# Shaping a minibinder for Conodipine-M alpha chain

The starting design is an 81-residue helical minibinder that rests its third and fourth helices against Conodipine-M alpha chain from Littorina saxatilis. All structures and binding outcomes here are computed, not measured.

Target: MRLLLLACSLCLIVWRVNGYCDQRFTNGCSNYGMLRRFEGIFTPSCDSHDVCYDCGAKFRYTRRGCDRTFHNNLLRACRSNFASDPRIRKKCEKHANLYKAAVRAFGWLFFKKARKTKSFCTQRWVPGCL

Starting design: MSREEIEKLDERFKKNPLAIYDYMPEVYAYLKSKADEDEKLFIEFLYEEYLKVKKSKNLKYKLRFAKAAEFFVKAFVEVHN

Folding the sequences together gives this model.
């Protein structure tokens, strides 16, 4: 009984924090070779973007859609983590804009078309990580 | 490279998108001078890609990279100004 309740609570917490990305298949923000100042708060967004590039075409995501979601997630991370400090929040948002610019400019080098998606993309957790 | 020269890059690009390959080393030096340590990692990646693309015979690839590089440089200048 108690172990089952704990497992259910952990699942709910993961769902409320922007879905679940199995980190065995992500590389945080390192895949872009850039911009680590806010990496700690940006890592969940980078993980989702990595999976969106590897798998998103299987779920009818475009590269533009992946990049829009990425940017929105980064801005949300800035606003939630620095709600009480406008100066660092604005700096965080400037870096989020630069991350967006980088993937909009060069993401075509890394985005997998539908026939090239990774084998892990069929795993059950993947849609919730997008 | 000065701010005035950066602003003039847009005019040069409009005339000839491939012109960026002639001034990319100067652009790279400017980006490094303004970048923090994390931004420098991407700027090194960008320069390594430039070196490969400069040697390429694929005109579509060269034009796509030129457009992407110009777009990123403009975004970088906006973020740092």
């Amino acid at each position: 009984m108690r172990l089952l309740l704990l497992a259910c609570s952990l699942c709910l917490i993961v769902w409320r924090v922007n879905g679940y990305c199995d980190q065995r298949f992500t590389n945080g923000c390192s895949n872009y070779g850039m911009l680590r100042r806010f990496e700690g708060i940006f890592t969940p967004s980078c993980d989702s973007h990595d999976v969106c590039y590897d798998c998103g075409a299987k779920f009818r995501y475009t590269r533009r859609g992946c990049d829009r979601t990425f940017h929105n997630n980064l801005l949300r991370a800035c606003r939630s983590n620095f709600a009480s400090d406008p100066r660092i929040r604005k700096k965080c948002e400037k870096h989020a804009n630069l991350y967006k610019a980088a993937v909009r400019a060069f993401g075509w080098l890394f985005f997998k078309k539908a026939r090239k998606t990774k084998s892990f993309c069929t795993q059950r957790w993947v849609p919730g990580c997008l | 490279m000065s701010r005035e020269e950066i602003e003039k890059l847009d005019e040069r690009f409009k005339k000839n998108p491939l012109a960026i390959y002639d001034y990319m080393p100067e652009v790279y030096a400017y980006l490094k001078s303004k970048a923090d340590e994390d931004e420098k990692l991407f700027i090194e990646f960008l320069y390594e890609e430039y070196l490969k693309v400069k040697k390429s015979k694929n005109l579509k690839y060269k034009l796509r990279f030129a457009k992407a590089a110009e777009f990123f440089v403009k975004a970088f200048v906006e973020v740092h100004n």

The binder's F42, F65, A68 and F72 gather around target F106, on a helical surface that also presents L98, A101 and W108. Binder D38 and E39 meet the target loop around L35. Each mutant carries replacements in the baseline, the best binder so far.

## 1. F72Y

Problem: Binder F72, in helix 4, packs against target L98, A101 and F106. Is F72Y predicted to be tolerated without loss of affinity?

Solution: No, predicted affinity falls, and the mutant has no reliable pose. The added hydroxyl probably suits this nonpolar patch poorly.

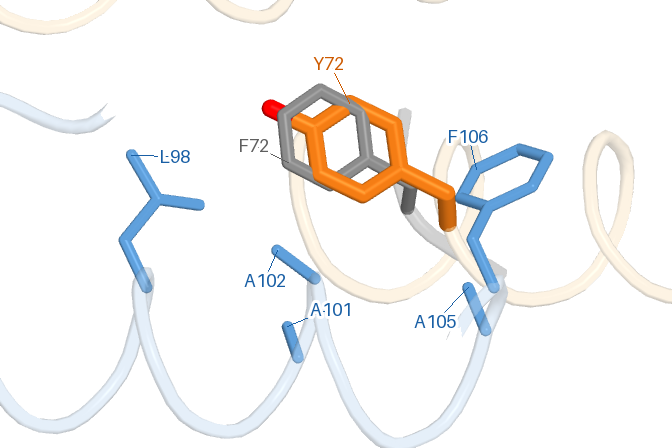
F72Y near target L98, A101 and F106, with the old side chain gray, the new one orange and target residues blue. In every panel, a dashed line is a polar contact in that particular model; only those that persist from model to model count as bonds in the text.

## 2. E7L + A68L + F71D

Problem: Binder E7, in helix 1, makes no steady contact. In helix 4, A68 touches target A105 and F106, and F71 touches target A101 and R104. Is E7L + A68L + F71D predicted to favour binding?

Solution: No, it is unfavourable in the model. The placement is uncertain, and no single replacement can be blamed.

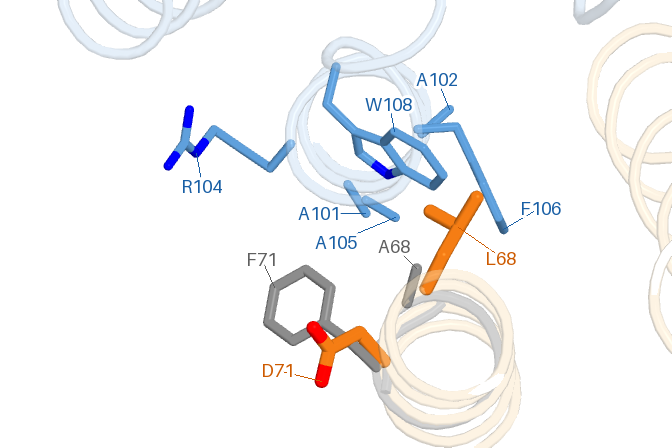
A68L and F71D, overlaid on the baseline pose, near target A101, R104 and F106.

## 3. D38E

Problem: Binder D38, in helix 3, touches target L35 and R36 and hydrogen-bonds to the backbone of target R36 and R37. Is D38E predicted to bind more tightly than the baseline?

Solution: No, less tightly, with no dependable pose. Glutamate keeps the charge, but its extra length may spoil those hydrogen bonds.

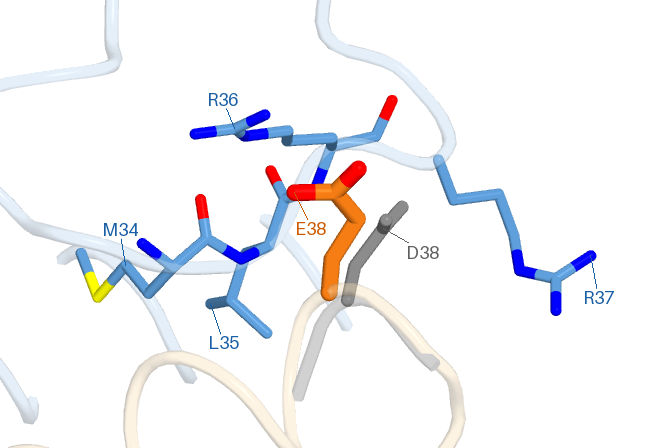
D38E, overlaid on the baseline pose, beside target L35, R36 and R37.

## 4. F72H

Problem: Binder F72 sits against target L98, A101 and F106. Does F72H help or hurt?

Solution: It hurts predicted binding and leaves the pose unresolved. A smaller, polar ring likely covers this greasy surface less well.

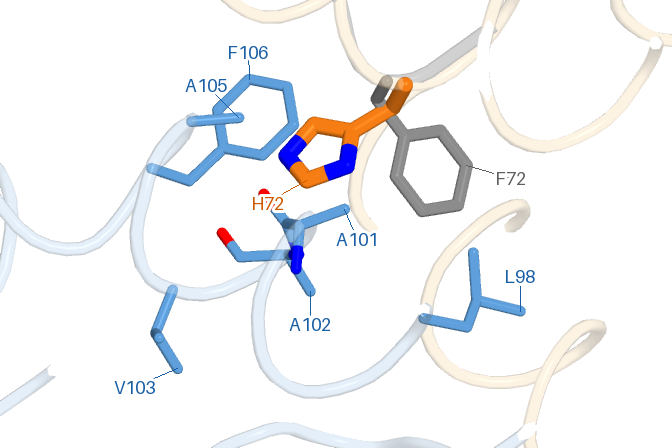
F72H, overlaid on the baseline pose, near target L98, A101 and F106.

## 5. R64Y + A68V

Problem: Binder R64, in helix 4, touches target W108 and lies near the like-charged target R63. Binder A68 meets target A105 and F106. Would R64Y + A68V leave predicted binding unaffected?

Solution: No, it drops sharply, and no convincing pose emerges. Removing a possible charge repulsion is evidently not enough, though the two effects cannot be separated.

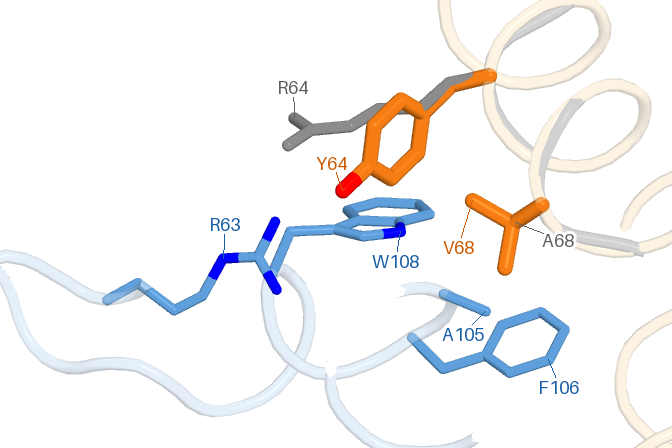
R64Y and A68V, overlaid on the baseline pose, near target R63, F106 and W108.

## 6. Y61P

Problem: Binder Y61, in helix 4, leans on target W108. Is Y61P tolerated?

Solution: No, predicted affinity is lost and the docking is uncertain. Proline removes the aromatic contact and may also disturb the helix.

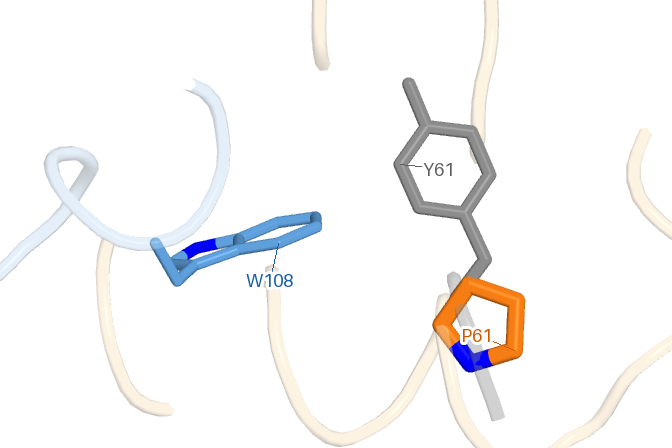
Y61P beside target W108.

## 7. D38E + F42N + A69E

Problem: Binder D38 bonds to the target backbone at R36 and R37. Binder F42, in helix 3, packs against target M34, A102 and F106, while A69, in helix 4, grazes that F106. Is D38E + F42N + A69E a favourable change?

Solution: No, it is predicted to be unfavourable, without a settled pose. Polar groups may be unwelcome around target F106, but D38E already loses on its own.

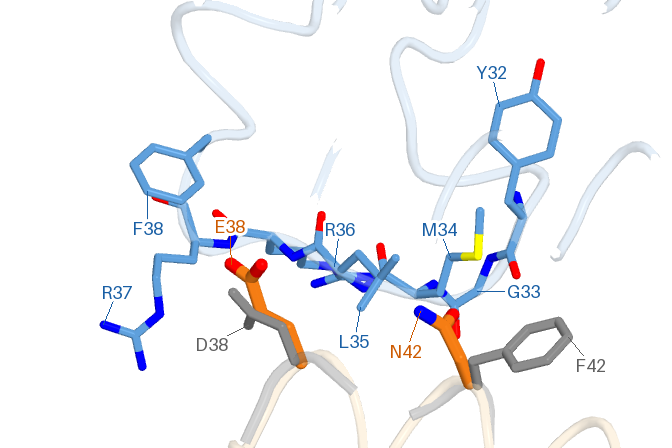
D38E and F42N, overlaid on the baseline pose, near target M34, L35 and R36.

## 8. F65K

Problem: Binder F65, in helix 4, contacts target F106. Does F65K bind more tightly than the baseline?

Solution: No, it is expected to bind less tightly, and its placement is doubtful. In this arrangement, lysine probably cannot replace the contact between two rings.

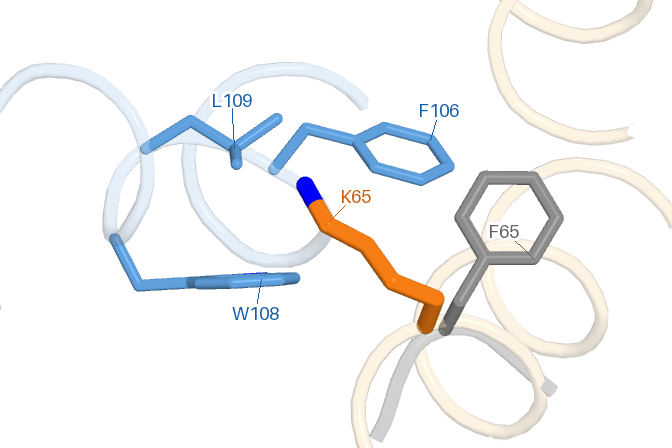
F65K, overlaid on the baseline pose, near target F106 and W108.

## 9. F65L

Problem: Binder F65 rests its ring on target F106. Does F65L help or hurt?

Solution: It hurts modelled binding, again without a trustworthy pose. Leucine is also hydrophobic, so the ring's size or shape seems to matter here.

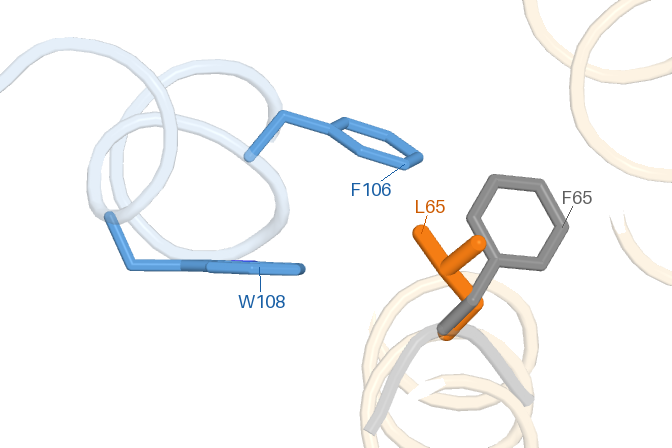
F65L near target F106 and W108.

## 10. A68R

Problem: Binder A68 lies against target A105 and F106. Is it true that A68R leaves predicted binding unaffected?

Solution: No, it drops, and the model cannot place the mutant with confidence. A long, positive side chain may fit badly on this nonpolar spot next to target R104.

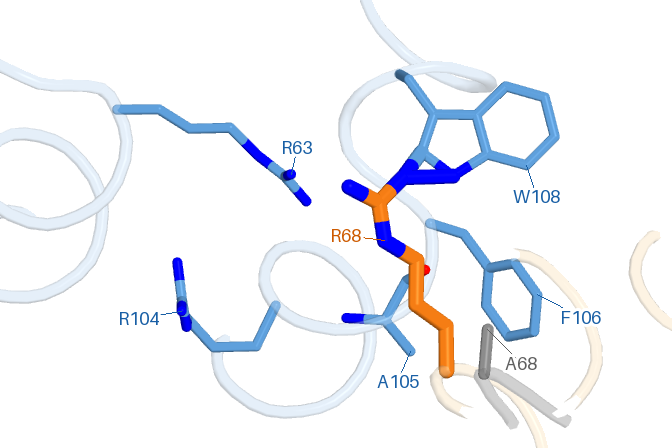
A68R near target R104, A105 and F106.

## 11. D38K + F45I + A68L

Problem: Binder D38 holds the target backbone at R36 and R37. Binder F45, in helix 3, touches target F110, and A68 touches target A105 and F106. Is D38K + F45I + A68L tolerated?

Solution: Yes, predicted affinity even improves, and this becomes the baseline. The binder shifts: K38 only brushes target G33, I45 packs against target F106 and F110, and L68 reaches target R104 and W108. Binder E39 moves to target M34, F71 gains target K100, A75 gains target L98, and L46 leaves target F106.

The new pose may make room for leucine at 68, which was part of a losing combination in mutant 2. No replacement earns the credit alone.

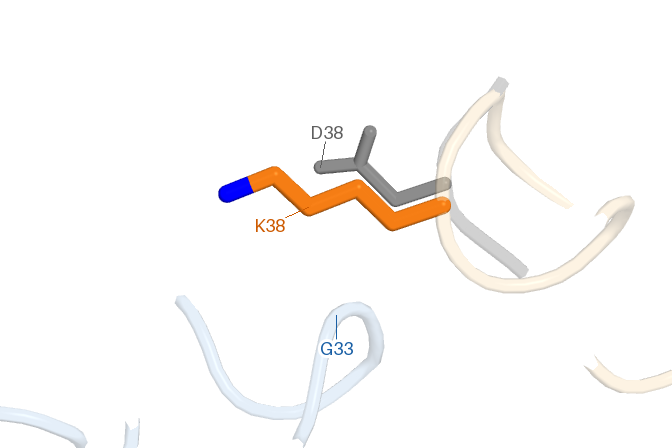
D38K near target G33, with the old binder overlaid on the new pose.

## 12. F72W

Problem: Binder F72 now packs against target L98 and A101. Does F72W favour binding?

Solution: No, it is predicted to be strongly unfavourable, with no credible pose. Tryptophan is probably too bulky for a site that suits phenylalanine.

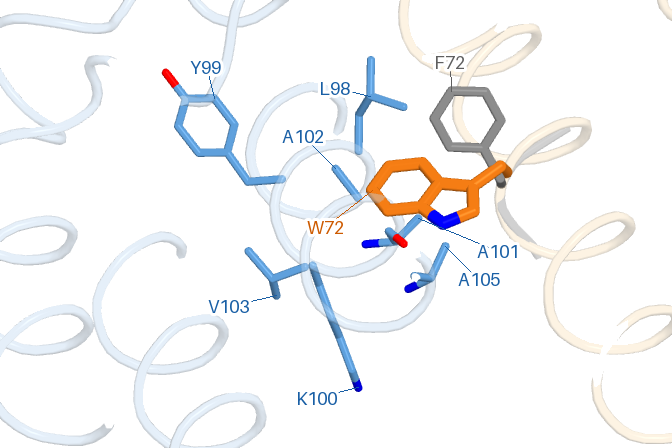
F72W, overlaid on the baseline pose, near target L98, A101 and A102.

## 13. D36Y + R64F + F72K

Problem: Binder D36, in a loop, has no steady contact. Binder R64 touches target W108, and F72 touches target L98 and A101. Does D36Y + R64F + F72K bind more tightly than the baseline?

Solution: No, far less tightly in the prediction, and its position is unclear. F72K is the natural suspect, given the other losses at 72, but it is not tested alone.

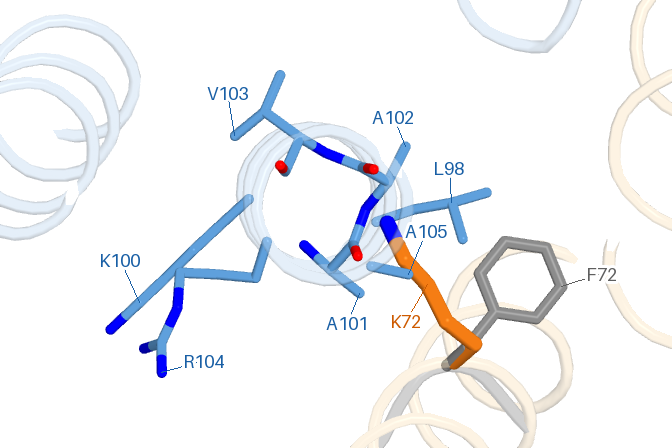
F72K, overlaid on the baseline pose, near target L98 and A101.

## 14. E39M + V79D

Problem: Binder E39, in helix 3, contacts target M34. Binder V79, in helix 4, contacts target K94, H95 and L98. Does E39M + V79D help or hurt?

Solution: It hurts predicted binding badly, leaving no reliable pose. Placing a charge against target L98 may be costly, although E39M could contribute.

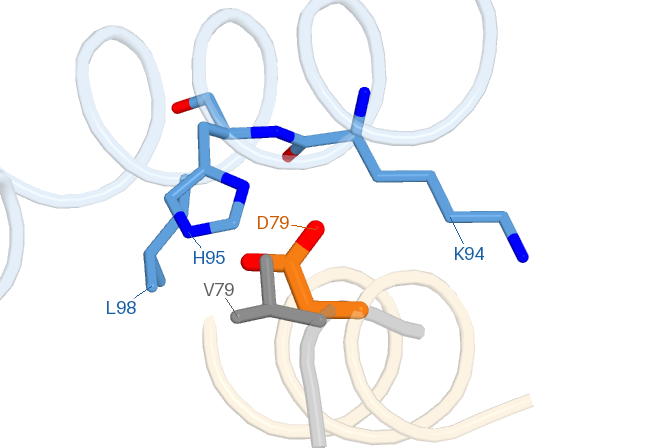
V79D, overlaid on the baseline pose, near target K94, H95 and L98.

## 15. F71D

Problem: Binder F71 packs against target K100 and A101. Would F71D leave predicted binding unaffected?

Solution: No, it rises greatly, and the mutant becomes the baseline. D71 just skims target A101. Binder E39 regains target L35, while K38 approaches the like-charged target R36.

These contacts do not explain the gain. Aspartate may suit the positive surroundings of target K100 and R104, but no salt bridge appears. The same replacement was present in mutant 2, so its partners or the pose probably matter.

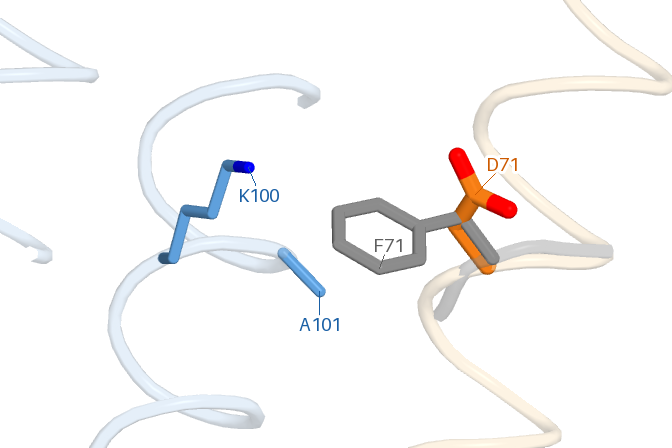
F71D beside target K100 and A101.

## 16. F65K + A75Y

Problem: In helix 4, binder F65 now contacts target W108, and A75 contacts target L98. Is F65K + A75Y tolerated without loss of affinity?

Solution: Yes, predicted affinity improves, and both replacements are kept. K65 scarcely meets target W108, while Y75 covers target N97 and L98. Binder D36 and K38 gain hydrogen bonds to the target backbone at L35 and S30, respectively, and F42 gains target Y32. Binder K38 leaves target R36, I45 leaves target F110, and E49 leaves target L109.

Tyrosine's broader packing may help, though it is not isolated. F65K, a loss in mutant 8, may cost less now that position 65 no longer rests on target F106.

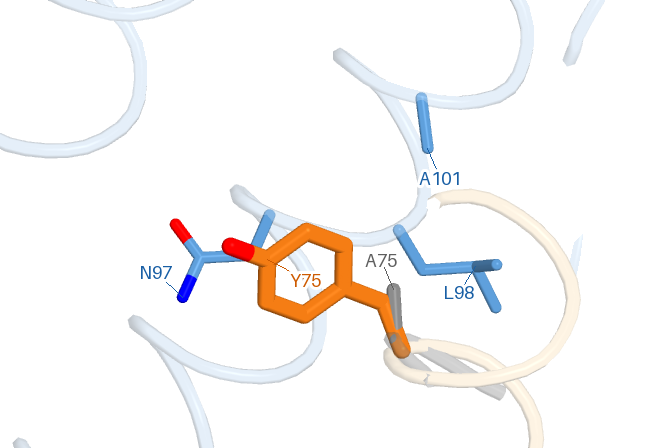
A75Y near target N97, L98 and A101.

## What the target wants

The best design carries D38K + F45I + F65K + A68L + F71D + A75Y. Its predicted binding is far better than the starting design's, and its interface is modelled with confidence.

Final design: MSREEIEKLDERFKKNPLAIYDYMPEVYAYLKSKADEKEKLFIEILYEEYLKVKKSKNLKYKLRKAKLAEDFVKYFVEVHN

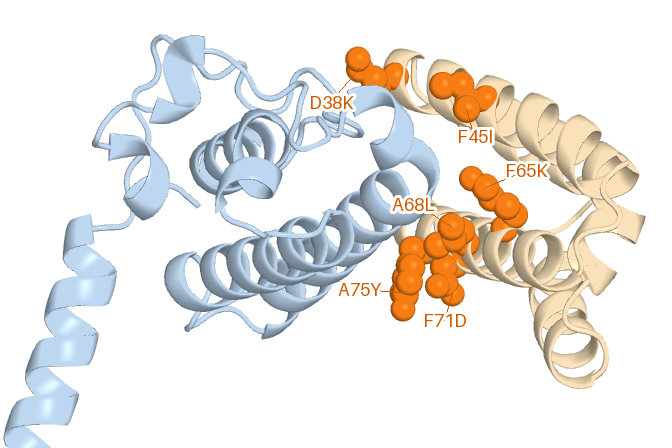
The final complex, with the target pale blue, the binder pale orange and side chains that differ from the start as orange spheres.

The predictions favour hydrophobic coverage of target L98 and F106. Binder F42, I45, L46 and F72 surround target F106, while F72, Y75 and V79 cover target L98. Binder L68 rests on target R104 and A105. On the target loop, binder D36 and K38 supply backbone hydrogen bonds, and E39 packs against M34 and L35.

Position 72 is the clearest case: the predictions favour phenylalanine over larger or more polar side chains. They also prefer aspartate to phenylalanine at 71 in the shifted pose. They disfavour glutamate at 38, proline at 61 and arginine at 68 in the starting pose and, less certainly, polar groups at 42 and 79. Preferences at 65, 68 and 71 appear to depend on the pose and on the accompanying replacements.